Mutations in a minibinder designed against a PDDEXK-like domain protein

The target was a putative exodeoxyribonuclease 8 PDDEXK-like domain-containing protein from Campylobacterales, modelled with this sequence: MTNAEYHAAEGISASDFRLLEKSPLHYEHKELFKLEGPQFNLGTLVHKMVLEPDTLGDEFVKEDFEGCELNKNSKAYKEANALFLEECQGKTVVPVNVWEQAEAMARNVMAIAGGLLQGGKAEQSIFADDKLYEVRRKCRPDYYRPDLGIVIDLKTTADGSERGFAKSLYQYRYHRQAAWYLDTMQMAGHNAETFIFITVETSKPYMVDIWEIEPLSIEAGRENYNTLLAQYHNYKTKGVANIVKPISIPDWGFKEE

The starting design was a three-helix minibinder of 63 residues: MFEELDRLFAELIEAGRRYDEAEAAGDEALAARLLDEIMDLTDQIRDVPLFGEWYAERERRRR

Structure prediction before any mutation:
């Protein structure tokens, strides 16, 4: 199943919880919040280089054309750039310096963690029916080692230190993603027991580390997503009966004694 | 036997909920303080005696 087919398929993904946090209604209209057109992201490029290098050129092109070093305000540059963009046919155009940065990051990932990224499956789409909350679940792990029971996710980060990445787990809800993947994969009959993050820093020297997410963080992530699923289930079964909601200023808006 | 762990875990979950509210409100200073509180609570929970037994009991209840 392609990445596009996976995203189009029915099911709640880990990223959908950002809409469920706003409300069940925002999630149900998620098509209103998707971005249109090509998007560039260093992490996406590194992810592609590490996990799917054979298809890299189908999605990305380096901004390296005759005339690309000319003054960007010049007529010659604008004409050359317009021709280049026409040839790109909707691929994501990446500046040369960003491309080289991604290549250095990907090389470091493979040097340190390449052994983990062998003998398994990349980008496998997994679906499960959640009978408790009456929803379809989906996840697409970056890499899955069924022989070891390990689910692996590649993250680019500004701060790959132990304390910095531990903060990122909660700040970006990576612990919720980990809990969702493990539980969804187990629900689908997989032996997904351990979740590992491979982190690569975005600044030189592009340090790479391998982290096993601990049980406490998984439990906290699980409590987070279960709360949101319970709220969504109540919404589906109770309808709009709770349309009048209390509102007050946030706690930080009261004067503290 | 597990009262302290249950209490601290409930505090961790509540701190996470408050973090989400602060982030949605754009209160970066409060969000940063709550993130530090989350990290501190996590450290405290790991240091409580019987943490491993507490977690194993929760795993059994989920099955």
């Amino acid at each position: 199943m392609t990445n596009a087919e996976y995203h189009a398929a029915e099911g709640i993904s880990a990223s959908d919880f950002r809409l469920l946090e706003k409300s069940p209604l925002h999630y149900e209209h998620k098509e209103l919040f998707k971005l249109e057109g090509p998007q560039f992201n260093l992490g996406t490029l590194v992810h592609k280089m590490v996990l799917e290098p054979d298809t890299l050129g189908d999605e990305f092109v380096k901004e390296d054309f005759e005339g690309c070093e000319l003054n960007k305000n010049s007529k010659a540059y604008k004409e050359a750039n317009a021709l280049f963009l026409e040839e790109c046919q909707g691929k994501t155009v990446v500046p040369v310096n960003v491309w080289e940065q991604a290549e250095a990051m990907a090389r470091n990932v493979m040097a340190i963690a390449g052994g983990l990224l062998q003998g398994g499956k990349a980008e496998q789409s997994i679906f499960a029916d959640d009978k408790l909350y009456e929803v379809r679940r989906k996840c697409r792990p970056d890499y899955y080692r069924p022989d070891l029971g390990i689910v692996i996710d590649l993250k680019t980060t500004a701060d790959g230190s132990e304390r910095g990445f531990a903060k990122s787990l909660y700040q970006y809800r990576y612990h919720r993603q980990a809990a969702w993947y493990l539980d969804t994969m187990q629900m689908a009959g997989h032996n997904a027991e351990t979740f590992i993050f491979i982190t690569v820093e975005t600044s030189k020297p592009y340090m790479v580390d391998i982290w096993e997410i601990e049980p406490l963080s998984i439990e906290a992530g699980r409590e987070n997503y279960n709360t949101l699923l319970a709220q969504y289930h109540n919404y589906k079964t109770k309808g709009v009966a709770n349309i009048v909601k209390p509102i007050s200023i946030p706690d930080w808006g009261f004067k503290e004694e | 036997m597990f009262e302290e762990l249950d209490r601290l875990f409930a505090e961790l979950i509540e701190a996470g909920r408050r973090y989400d509210e602060a982030e949605a409100a754009g209160d970066e200073a409060l969000a940063a303080r709550l993130l530090d509180e989350i990290m501190d609570l996590t450290d405290q929970i790991r240091d409580v005696p019987l943490f491993g037994e507490w977690y194993a009991e929760r795993e059994r209840r989920r099955r």

The site had two main parts. One target helix presented E162, R163, A166, K167, Y170 and Q171, with R173 in the following loop. The other part began at loop residue E214 and ran along a helix carrying nonpolar P215, L216 and A220 beside charged E219, R222 and E223.

Every structure and change in binding here was predicted, and none was measured. Each mutant was made from, and compared with, the best design so far, which we will call the template. Mutations always refer to the binder.

We begin in helix 2 with M39Q/R46K. M39 lay against target residues R163, A166 and K167, while R46 formed a salt bridge with the target's E214. Predicted binding was reduced. The mutant could not be placed reliably, so we cannot tell whether the more polar glutamine or the shorter lysine was responsible.

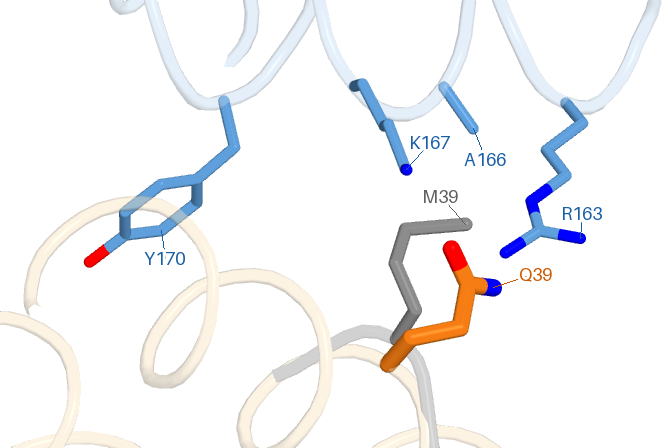
M39Q is shown with the old side chain in gray, the new one in orange, and target residues R163, A166, K167 and Y170 in blue. Throughout, dashed lines are the polar contacts of just the one model drawn; only those that persist from model to model count as bonds in the text.

I38M/Y55K involved both parts of the site, since I38 touched the target's Y170 and Y55, in helix 3, touched its P215. This was a much poorer predicted binder, with no dependable pose. Losing an aromatic ring against proline may have cost nonpolar contact, but neither mutation was tested alone.

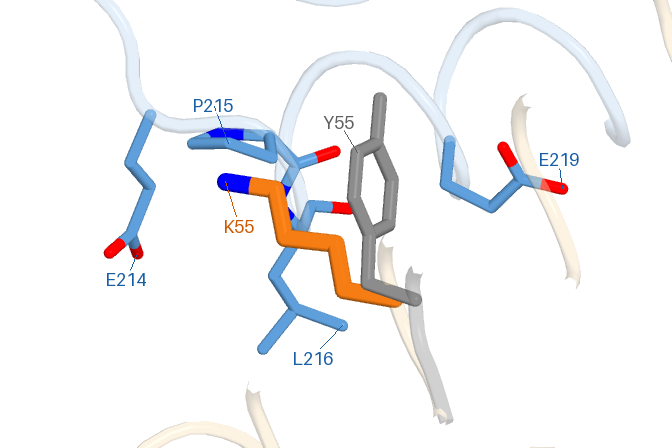
Y55K is overlaid on the template's pose, near target residues E214, P215, L216 and E219.

In F9I/D27A, the helix 1 phenylalanine had rested on target residues L216, E219, A220 and E223, whereas loop residue D27 only grazed the target's W252. Predicted binding was reduced, and the new contacts were uncertain. A smaller, branched isoleucine plausibly covered less of the surface that the ring had spanned.

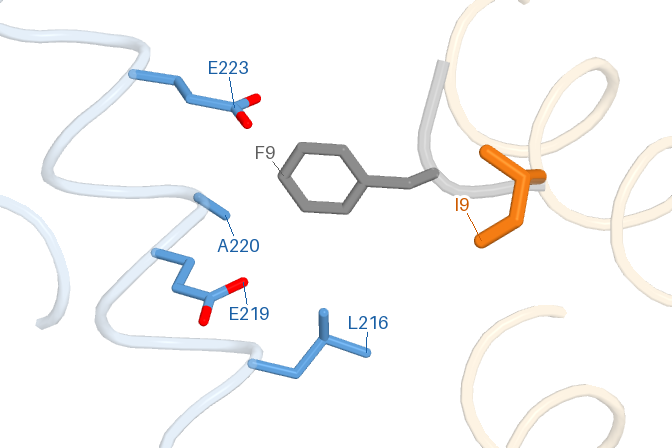
F9I is shown with target residues L216, E219, A220 and E223.

M39I/D43R changed the methionine lying on the target's R163, A166 and K167, along with an aspartate one turn away that brushed R163. The mutant was a poorer predicted binder. No trustworthy structure emerged to explain this, although isoleucine branches near the backbone and may have fitted less easily than methionine.

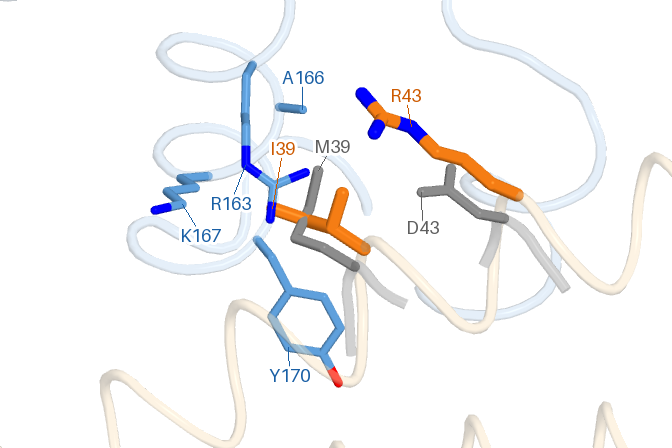
M39I and D43R appear beside target residues R163, A166, K167 and Y170.

G16Y/E23W/L30F introduced aromatic side chains in helices 1 and 2. G16 had no consistent partner, and E23 and L30 made only glancing contact with the target's Q171 and W252, respectively. Predicted binding was greatly reduced. The added bulk may have obstructed the approach to the target, though without a reliable pose that remained a guess.

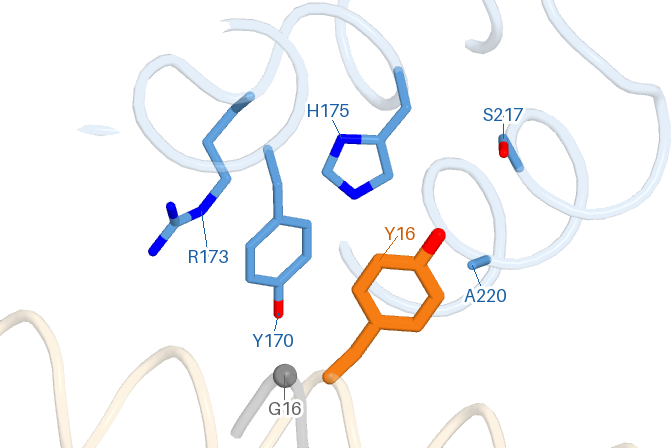
G16Y is shown among target residues Y170, R173, H175, S217 and A220.

M39L/I45M exchanged nonpolar residues in helix 2, where M39 met the target's R163, A166 and K167, and I45 met its L216. Predicted binding was essentially unchanged, and the template stayed. L39 kept those partners and added Y170, M45 still touched L216, and the binder's D36 gained a salt bridge to R163. The exchanges apparently preserved the packing, but extra contacts brought no clear benefit.

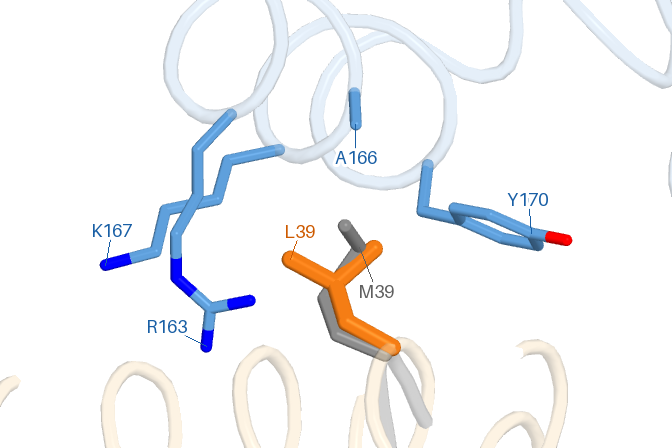
M39L is shown with target residues R163, A166, K167 and Y170.

Also in helix 2, L30A/T42L replaced a leucine that skimmed the target's W252 and a threonine that sat against its L216. The result was a far poorer predicted binder whose placement was unresolved. Since position 42 was the more closely engaged, crowding by leucine there was one possible cause.

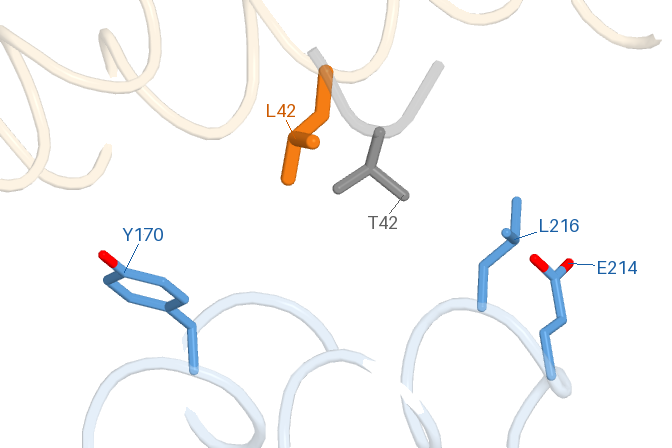
T42L appears near target residues Y170, E214 and L216.

I13V/Y19I made two helix 1 side chains smaller. I13 had contacted the target's A220 and E223, and Y19 its Q171. Predicted binding improved, and this mutant became the template. V13 retained E223, while I19 only brushed the target's R173. Elsewhere, binder residues L12 and L35 gained contact with A220 and Y170, respectively. The helices may have settled more comfortably, though the credit could not be divided between the mutations.

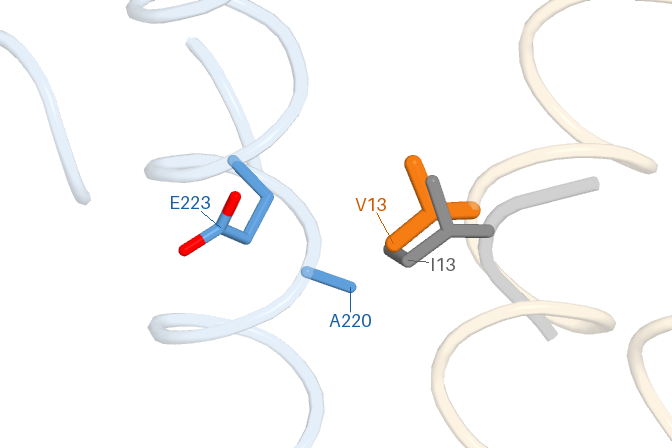
I13V is shown beside target residues A220 and E223.

D43R/I45G reversed a charge and removed a side chain in helix 2. In this template, D43 formed a salt bridge with the target's R163, and I45 leaned on its L216. The mutant was a much better predicted binder, and both mutations were carried forward.

The binder shifted on the target. R43 paired with E162, and G45 hardly reached L216. The binder's A25 now touched W252, its A32 made a backbone hydrogen bond to R163, and its L35 also met R163, while its V13 left E223. The new charge pairing and reduced bulk may together have allowed a better seating. D43R had earlier accompanied reduced predicted binding, so the arginine was no guarantee by itself.

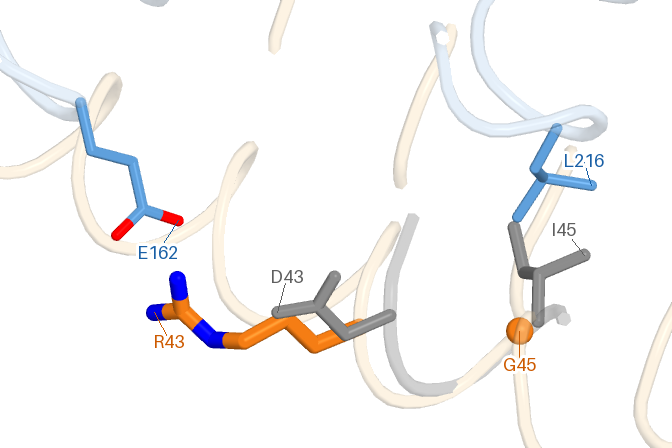
D43R and I45G are shown with target residues E162 and L216, with the previous binder overlaid on the new pose.

I19Y/I38M/Y55K restored one tyrosine and revisited an earlier pair. By now I19 had no regular partner, I38 touched the target's Y170, and Y55 lay against its E219 and R222. Predicted binding improved, making this the template.

Y19 and M38 both pressed against Y170, which also gained hydrogen bonds with the binder's D20 and the backbone of its G16. Enclosing that tyrosine may have outweighed placing K55 near the similarly charged R222. Recall that I38M/Y55K had greatly reduced predicted binding in the starting design. The shifted pose or the accompanying mutations evidently mattered.

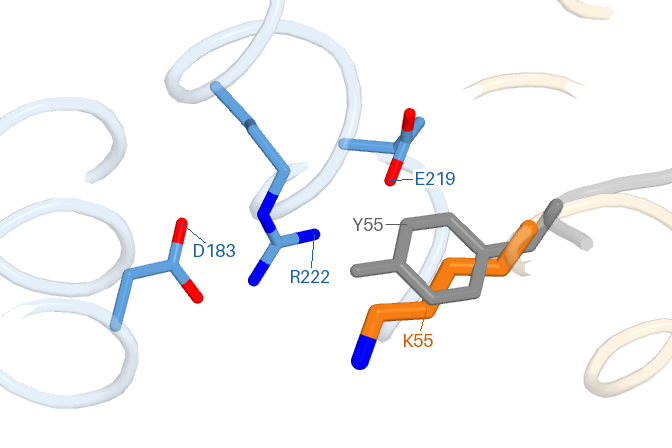
Y55K is shown with target residues D183, E219 and R222.

F9N/T42I replaced the ring spanning target residues L216, E219, A220 and E223, and a threonine that now touched the target's E214 and S217. This was a poorer predicted binder. N9 formed a hydrogen bond to E223 but lost the ring's packing, and I42 kept E214 without S217. The new polar contact probably could not repay the lost surface.

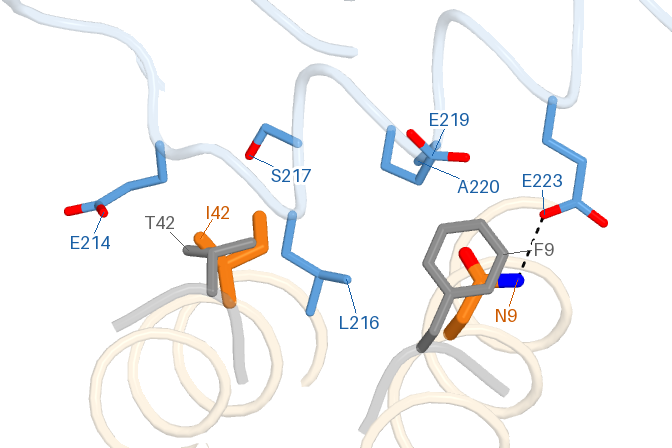
F9N and T42I appear with target residues E214, L216, S217, E219, A220 and E223.

Consider M38I/K55H/R62K. M38 rested on the target's Y170, and K55 sat near its R222. R62, in helix 3, formed salt bridges with the target's E219 and E223 and lay along R222 and N226. Predicted binding was sharply reduced. I38 scarcely reached Y170, the binder's D20 lost its hold on that ring, and K62 made neither salt bridge. These losses likely outweighed a new hydrogen bond from H55 to E219. Lysine preserves charge, but lacks the broad guanidinium group that helps arginine bridge neighboring acids.

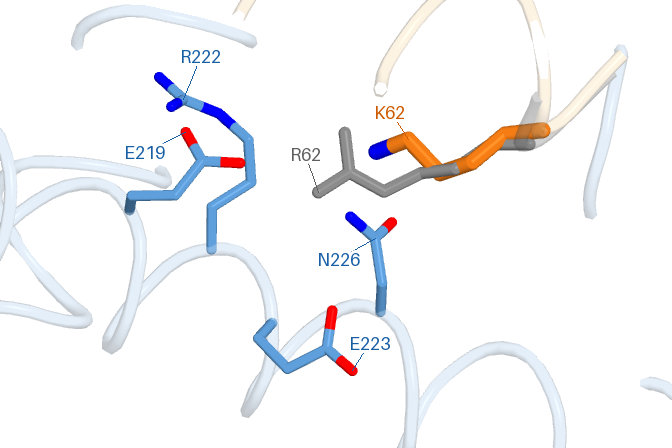
R62K is shown with target residues E219, R222, E223 and N226.

M39R/T42A altered the methionine lying across the target's E162, R163 and A166, and the threonine beside its E214 and S217. Predicted binding was about the same, so neither mutation was kept. R39 gained a salt bridge to E162 but also sat near positive R163, and those effects may have cancelled. A42 still touched E214, suggesting that a small side chain could suffice without the S217 contact.

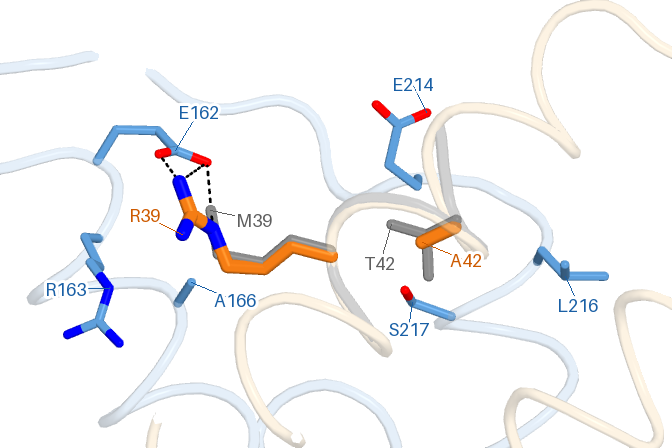
M39R and T42A appear with target residues E162, R163, A166, E214, L216 and S217.

In L35I/R63M, the helix 2 leucine had contacted the target's R163 and K167, while the terminal arginine had no lasting partner. Predicted binding was effectively unchanged, and the template was retained. I35 held on to K167 alone, and M63 remained unengaged. Nonpolar contact with the lysine's hydrocarbon stem may have been enough.

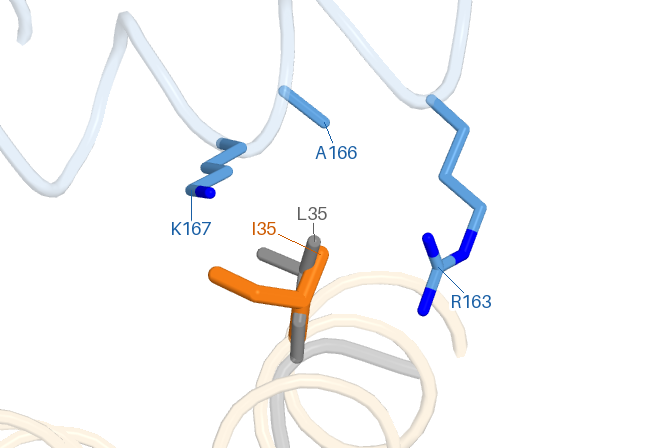
L35I is shown beside target residues R163, A166 and K167.

F9V/M38V put valine in place of the ring covering the target's L216, E219, A220 and E223, and of the methionine against its Y170. The mutant was a much poorer predicted binder. V9 reached only L216 and E219, and V38 had no stable contact. Valine seemed too short for these positions, and a new hydrogen bond from the binder's T42 to S217 did not compensate.

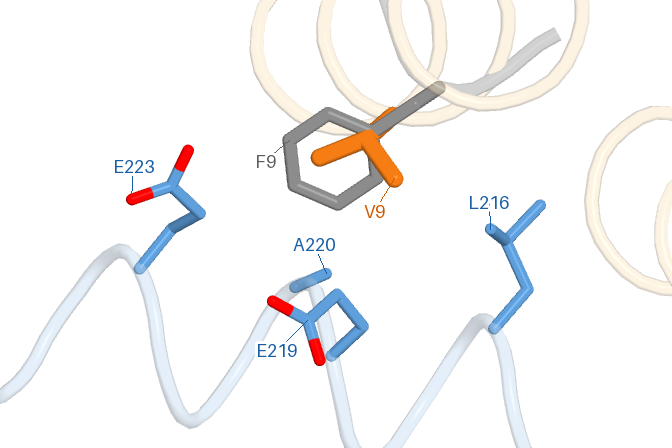
F9V is shown with target residues L216, E219, A220 and E223.

L12P/R46K/R58E changed every helix. L12 had touched the target's L216, R46 had paired with its E214, and R58 with its E219 and E223. Predicted binding was greatly reduced, and no convincing pose was found. Proline could have disrupted helix 1, and glutamate could have been repelled by the acidic patch, but there were no contacts to confirm either idea.

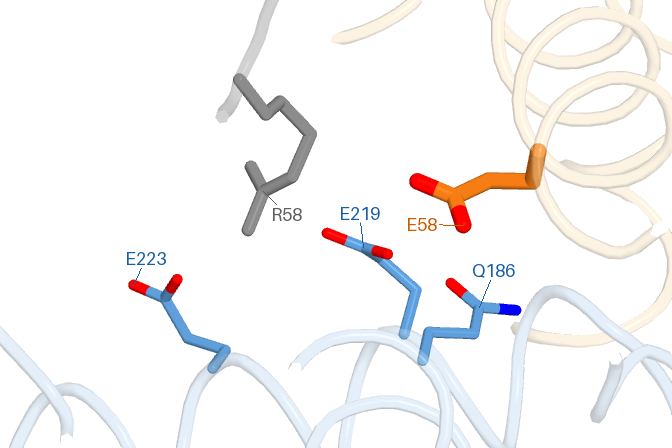
R58E is overlaid on the template's pose, near target residues Q186, E219 and E223.

L35N/M38V/R58E replaced the leucine on the target's R163 and K167, the methionine on its Y170, and the arginine bridging its E219 and E223. This was a far poorer predicted binder. N35 made hydrogen bonds to the backbone of R163 and K167, but binder residues V38 and D20 both lost Y170, and E58 faced negative E223. The binder's A32 also lost its hydrogen bond to R163. Lost packing and charge repulsion probably acted together.

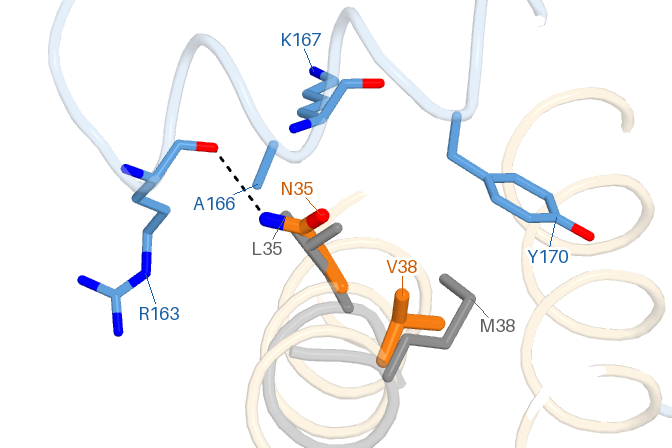
L35N and M38V appear with target residues R163, A166, K167 and Y170.

The best design overall was therefore the template produced by I19Y/I38M/Y55K. With Y19 restored, it differed from the start by I13V/I38M/D43R/I45G/Y55K. It was a far better predicted binder than the start, with a confidently modelled interface.

Its sequence was: MFEELDRLFAELVEAGRRYDEAEAAGDEALAARLLDEMMDLTRQGRDVPLFGEWKAERERRRR

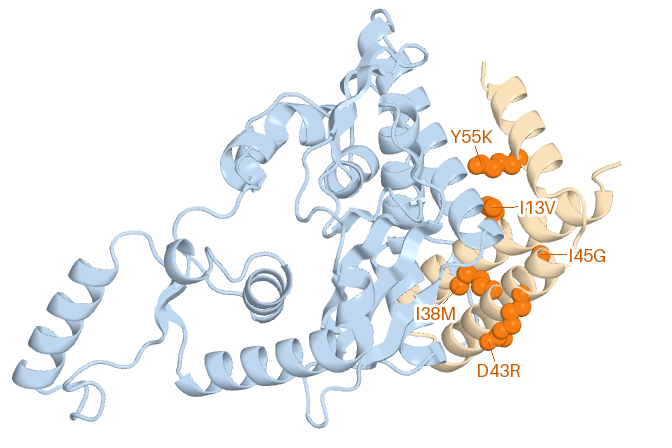
The whole final complex is shown with the target in pale blue, the binder in pale orange, and side chains that differ from the start as orange spheres.

So what did this target want? The predictions favored a broad aromatic ring at binder position 9, joined by L12, F51 and W54 around the target's L216. They favored surrounding the target's Y170 with a long, flexible M38, an aromatic Y19, and hydrogen bonds from G16 and D20. They also favored binder arginines opposite target acids: R43 at E162, R46 at E214, and R58 and R62 at E219 and E223. The largest predicted gain came when R43 arrived together with glycine at 45.

In the combinations tried, position 35 tolerated isoleucine, 39 leucine or arginine, and 42 alanine. The predictions disfavored mutants with smaller residues at 9, valine at 38, added bulk at 16 or 42, proline at 12, an acid at 58 or lysine at 62. Because every mutant carried several mutations, these preferences were inferences, tied to the template and pose in which they appeared.